Interviewer: The target is a molybdopterin-dependent oxidoreductase from Halobacteriales.

Target sequence: MSDTDPATPRESPGRDVRIRGADERSLAAVLDRPDVSTVDRSVSYECLSEGRRNADWLGVPVADLVDAVEVPPATTHLVVESRDGYRSCVAVDEALEGLLALERDGAKLDHPRFLAPGIEGPRAVKDVAALTAVALDPDEDRSEYETSGSDSTDSE

Starting minibinder: SDEEIERILERLARLVPEAVEAIIRAGDREGLRAFMPLYERAARLFRRPLRGMSPKERRRVLFELRQILFEAYLLVRRALRAARRRR

Modelled complex:
Amino acid sequence: MSDTDPATPRESPGRDVRIRGADERSLAAVLDRPDVSTVDRSVSYECLSEGRRNADWLGVPVADLVDAVEVPPATTHLVVESRDGYRSCVAVDEALEGLLALERDGAKLDHPRFLAPGIEGPRAVKDVAALTAVALDPDEDRSEYETSGSDSTDSE
Amino acid sequence: SDEEIERILERLARLVPEAVEAIIRAGDREGLRAFMPLYERAARLFRRPLRGMSPKERRRVLFELRQILFEAYLLVRRALRAARRRR
């Protein structure tokens, strides 16, 4: 015996972002929690085509995303992965001040963007698909958790 | 780097008094029990002179401070949520 409720339409495709610790939650599930709400922040960011820009962002504090999952106490970094597989590894002390932005200047993003004070360029990841808590050893290089890009060029 | 260590130390210095007050006001015995060893770890690191540490020792201090900051943050957030739910 089964009752089938009508499916609730998805309002935003970006709500399927995965937040990973010892367990895993979707962004949609986190936003359903009564103690989580979106916030507005003015944040500048580097745009490849237009240089430094300021914008008003609406999003979820990364700290609230981390709170929503069971994360190892030894967590040192957060790996931010885009939908196309690009990965950036951000120290937890920087990431906890960050925002997973859903809107820019009042317009919905197709997919969320990661922003944090002091995080520039490739590490302000567009089109986020996942945030994953990781524990690096002191001797590990965070570049082992990142996709190669301009930050790992052969020029020195 | 020494700048990263100082940044984390500043965040802990702001967080710790608020955390202790929130945990005690909420009557959160589990939080206090978890917080005390964490505070003691942080205090030992604060007392170590940074001068004379090898680069390897500095990296280990930095990683331990990050772990302490993150654990303290989680305890504070849990205490604050518990206080709101009590009303």

All structures and effects on binding here are computed predictions, not measurements.

Say we put R77K into the binder. Predicted gain, loss, or no real change?

Designer: No real change. Arg77 forms salt bridges with target Asp64 and Asp67, while lysine only grazes Asp67, so those bridges seem dispensable here. The starting design remains the parent.

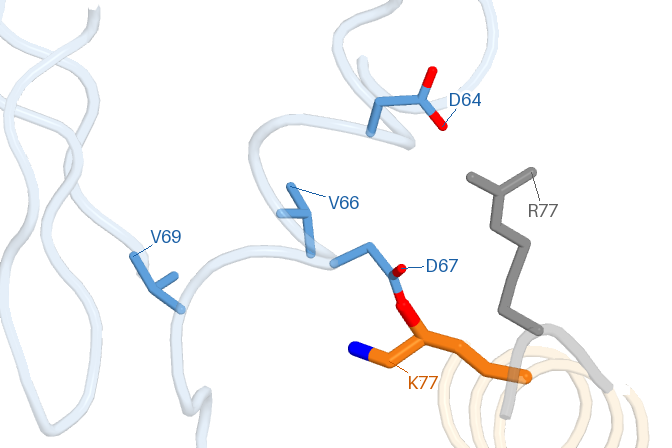
R77K near target Asp64 and Asp67, with the old side chain gray, the new one orange and target residues blue. Here and below, any dashes link polar atoms that lie close in one sampled model; the text counts only contacts that most of the models share.

Interviewer: Is the I8V variant predicted to bind better than the parent?

Designer: No, they're on par. The smaller valine rests against target Asp93, just as isoleucine does.

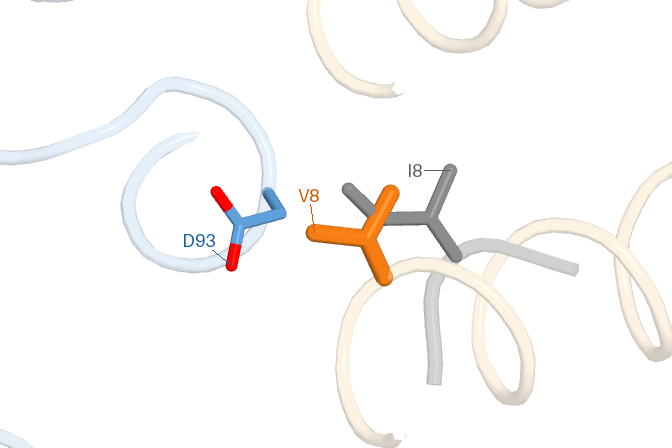
I8V beside target Asp93.

Interviewer: How does I8V/F70H look?

Designer: Unremarkable, with predicted binding unchanged. Phe70 sits among target Val66, Val71, Thr75, Val92 and Leu96. Histidine gives up much of that hydrophobic contact but hydrogen-bonds to the backbone of target Pro73 and Thr75, which may compensate. Val8 only brushes target Asp93.

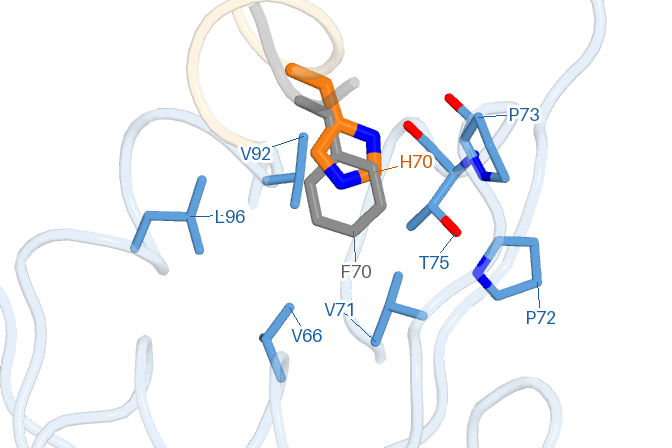
F70H among target Val66, Val71, Pro73, Thr75, Val92 and Leu96.

Interviewer: Would F63E bring a gain or a loss?

Designer: Neither is predicted. Phe63 lies across target Thr76, His77, Leu136, Asp137 and Pro138, a patch that glutamate hardly reaches. The contacts don't explain why that loss is tolerated.

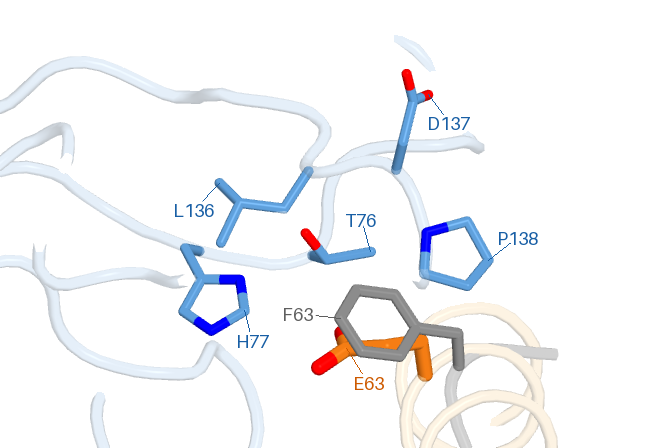
F63E near target Thr76, His77 and Pro138.

Interviewer: Does R7F/Y73L/R84K beat the parent?

Designer: No, they're predicted to be level. Leu73 keeps the tyrosine's contact with target Leu96 but loses target Ala63. Binder positions 7 and 84 go from marginal contacts to nothing steady, so perhaps little is at stake there.

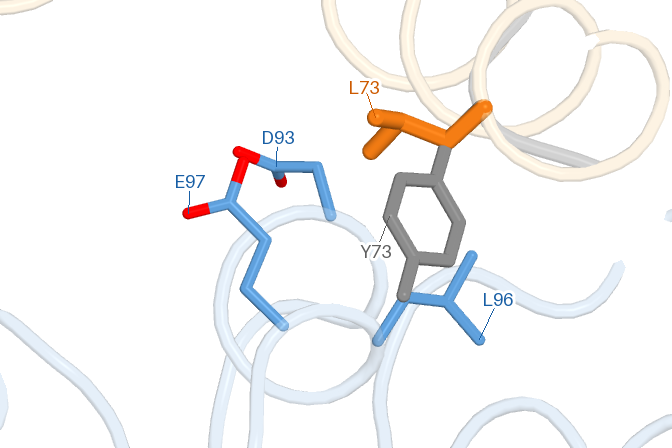
Y73L near target Asp93, Leu96 and Glu97, with the old binder overlaid on the new pose.

Interviewer: How does L69Y look for binding?

Designer: Promising: predicted binding improves, and this becomes the parent. Leucine and tyrosine both lie against target Asp93, but binder Arg7 and Arg11 now engage target Glu94, and Phe70 reaches target Pro73. The larger ring may help seat its neighbours.

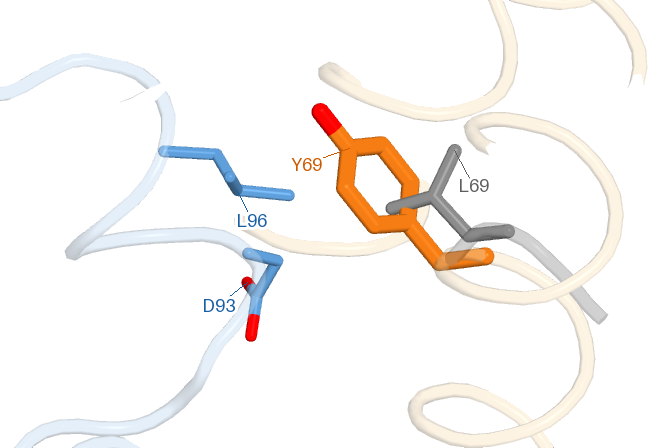
L69Y beside target Asp93 and Leu96.

Interviewer: Say we put R77K into this parent. Gain, loss, or no real change?

Designer: No real change is expected. Lysine loses the salt bridge to target Asp64 but holds the one to Asp67. Either positive side chain appears adequate by these acids.

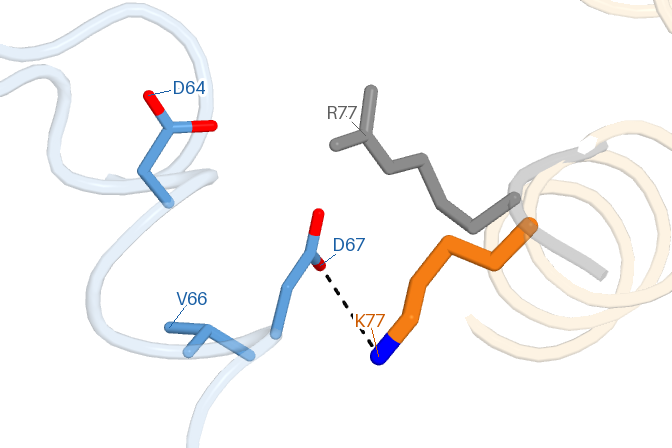
R77K facing target Asp64 and Asp67.

Interviewer: Is the F70W variant a better binder?

Designer: Yes, it's predicted to be, and it takes over as parent. Tryptophan keeps the contacts with target Val66, Val71, Thr75, Val92 and Leu96, and adds a hydrogen bond to the backbone of target Pro73. Its ring NH, which phenylalanine lacks, plausibly explains the gain in this setting.

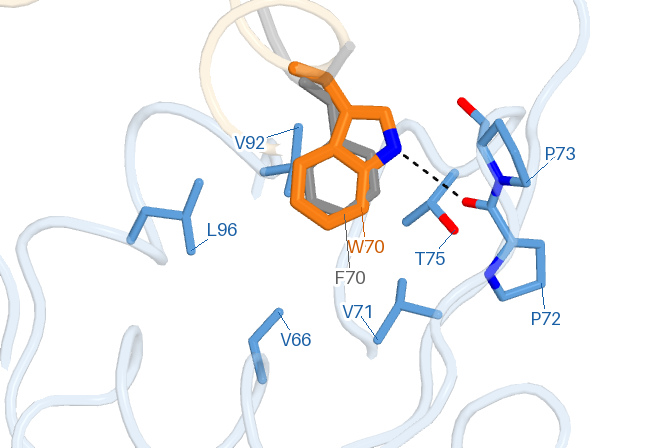
F70W among target Val66, Val71, Pro73, Thr75, Val92 and Leu96.

Interviewer: What is the outlook for F63L?

Designer: Poor; predicted binding deteriorates, so we keep Phe63. Leucine retains target Thr76 and Pro138 but loses Asp137. Reduced coverage may matter in this parent, though it can't be the whole story, since glutamate covered less without penalty earlier.

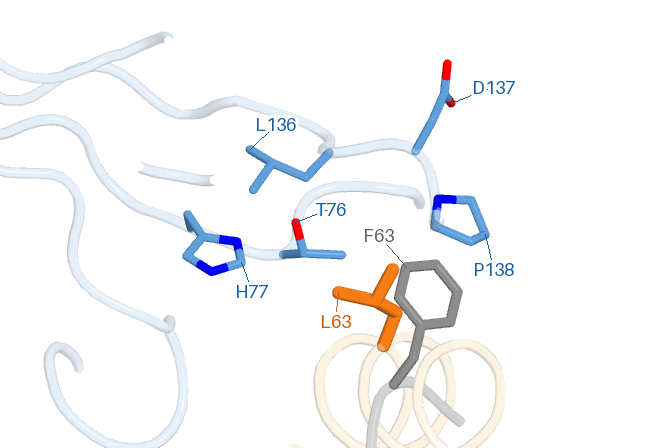
F63L near target Thr76, Asp137 and Pro138.

Interviewer: And A34I/F63Y/Y73F: gain, loss, or no real change?

Designer: A predicted gain, and all three carry forward. Tyr63 lies on target Thr76 and Pro138. Phe73 gives up a hydrogen bond to target Asp67 but touches Ala63 as well as Leu96, nonpolar partners that suit its ring. Position 34 has no steady target contact either way. No single edit can take the credit.

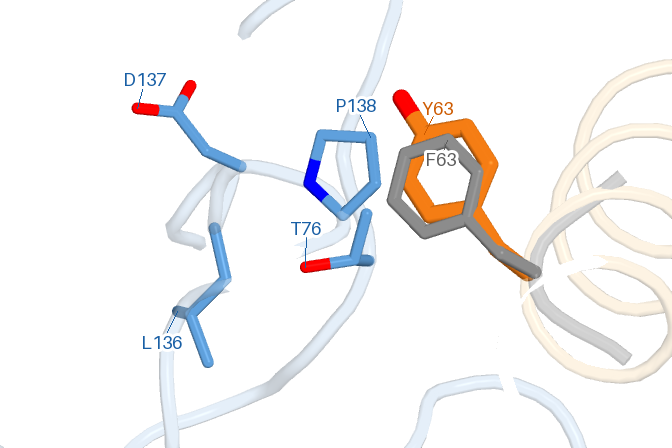
F63Y near target Thr76, Asp137 and Pro138.

Interviewer: Does P37E/W70F/R77K improve on the parent?

Designer: No, it's predicted to be a far poorer binder, and we drop it. Phe70 stays in the hydrophobic pocket but loses the hydrogen bond to target Pro73. Lys77 bridges to target Asp64 but no longer to Asp67. Glu37, like the proline, is off the interface, though it could affect the binder's own shape. The cause can't be isolated.

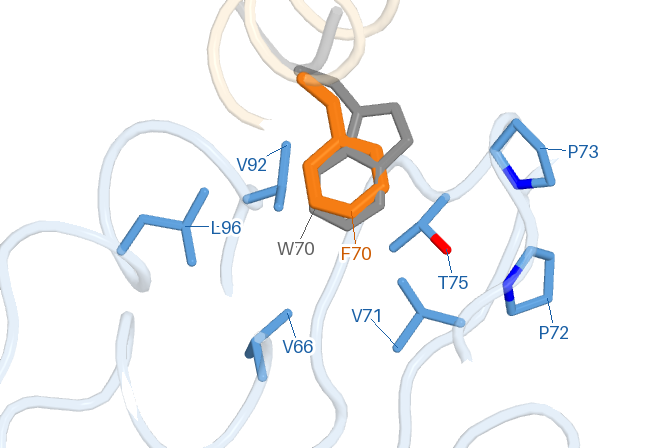
W70F among target Val66, Val71, Pro73, Thr75, Val92 and Leu96.

Interviewer: How does Y63I/Q67F/F73W look?

Designer: Very poor; predicted binding falls sharply, and the parent stays. Ile63 keeps target Pro138 but loses Thr76, and Phe67 cannot make the glutamine's hydrogen bond to the backbone of target Thr75. Trp73 adds contacts with target Val66 and Asp67, yet extra contact need not mean better fit. Any of the three could be responsible.

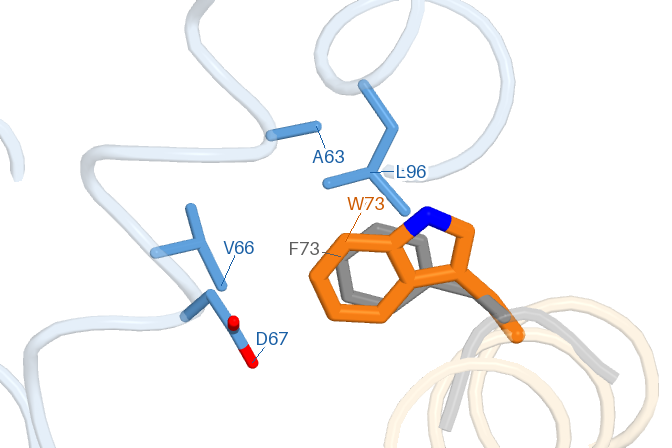
F73W near target Ala63, Val66, Asp67 and Leu96.

Interviewer: Say we make R66L/W70F/L74Q. Gain, loss, or no real change?

Designer: A gain is predicted, making this the parent. Arg66 touches target Ala91 and bridges to Asp93; leucine instead nestles against Thr76, Ala91, Val92 and Asp93, while binder Arg7 picks up a bridge to that aspartate. Phe70 again loses the bond to target Pro73, and Gln74 just grazes target Val71. Leucine's broader packing may help, though it isn't tested alone. W70F now appears in both a loss and a gain, so context seems to matter.

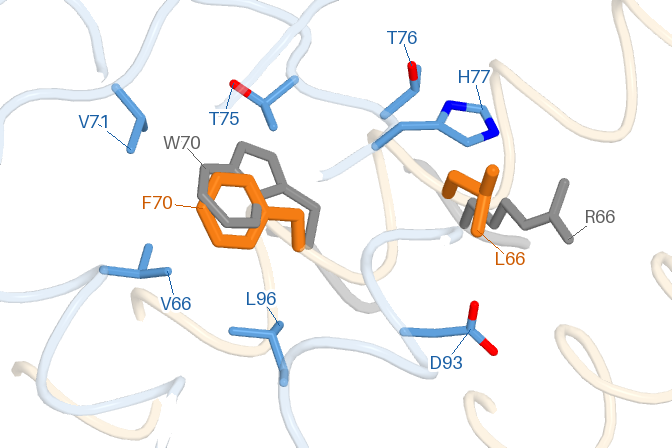
W70F/R66L near target Val66, Val71, Thr75, Thr76, Asp93 and Leu96.

Interviewer: Is L9R/E71Q better than the parent?

Designer: Yes, according to the prediction, and both edits stay. Glu71 has no steady contact in the parent, whereas glutamine rests on target Pro73 and hydrogen-bonds to its backbone. Trading a negative charge for a hydrogen-bond donor plausibly suits this acidic target. Position 9 stays off the interface, but an indirect contribution can't be excluded.

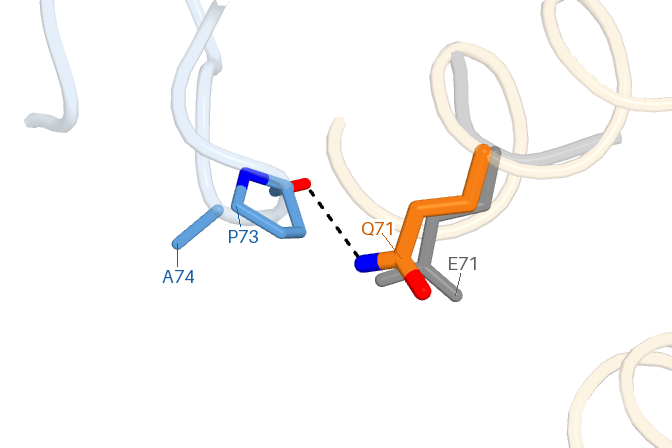
E71Q beside target Pro73 and Ala74.

Interviewer: How does Y39R look?

Designer: Unremarkable, with no change in predicted binding. Neither side chain, on the binder's second helix, makes steady contact with the target. We keep Tyr39.

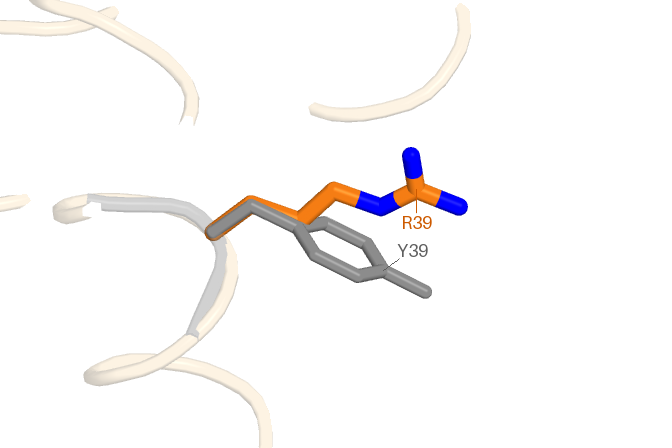
Y39R, with no target residue close enough to draw.

Interviewer: Would K56R be a gain or a loss?

Designer: Neither, by prediction. Lysine already touches target Pro138 and forms a salt bridge with Asp139. Arginine does both and leans on Asp139 too, apparently adding little. Lys56 stays.

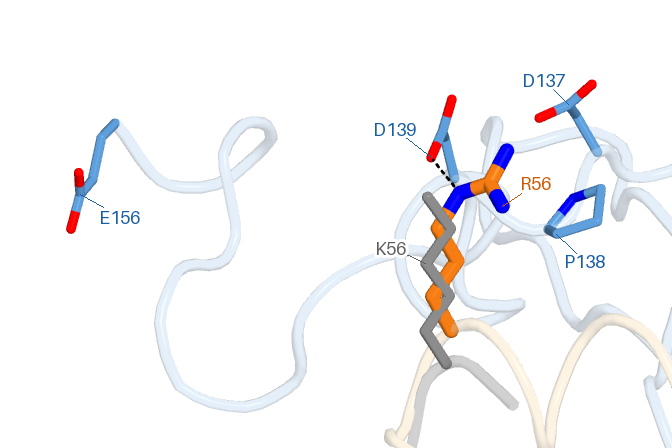
K56R near target Pro138 and Asp139.

Interviewer: Which design comes out best overall?

Designer: The one carrying L9R/A34I/F63Y/R66L/L69Y/E71Q/Y73F/L74Q. It is predicted to bind far better than the start, with a confidently modelled interface.

Final sequence: SDEEIERIRERLARLVPEAVEAIIRAGDREGLRIFMPLYERAARLFRRPLRGMSPKERRRVLYELLQIYFQAFQLVRRALRAARRRR

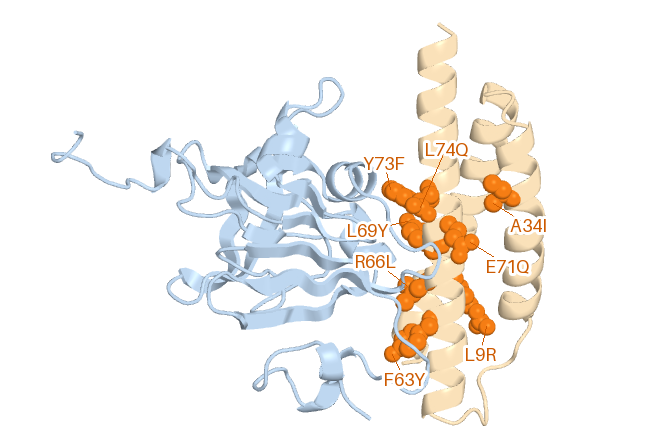
The final complex, with the target pale blue, the binder pale orange and side chains that differ from the start as orange spheres.

Interviewer: What does this target want from a binder?

Designer: The predictions favor a third helix with a hydrophobic centre: phenylalanine or, depending on context, tryptophan at 70 in the pocket around target Val66, Val71, Val92 and Leu96, and tyrosine at 69 against target Asp93. The best design also has Tyr63 over target Pro138, Leu66 on target Ala91 and Val92, Phe73 on target Ala63 and Leu96, and Gln71 bonding to target Pro73, though each arrived with other edits.

Around that centre, the favored design meets target acids with positive side chains: binder Arg7 and Arg11 by Asp93, Glu94 and Glu97, Lys56 by Asp139, and Arg77 and Arg81 by Asp64 and Asp67. Swapping lysine and arginine at 56 or 77 alone makes little predicted difference. The predictions argue against leucine at 63, and strongly against the combinations P37E/W70F/R77K and Y63I/Q67F/F73W.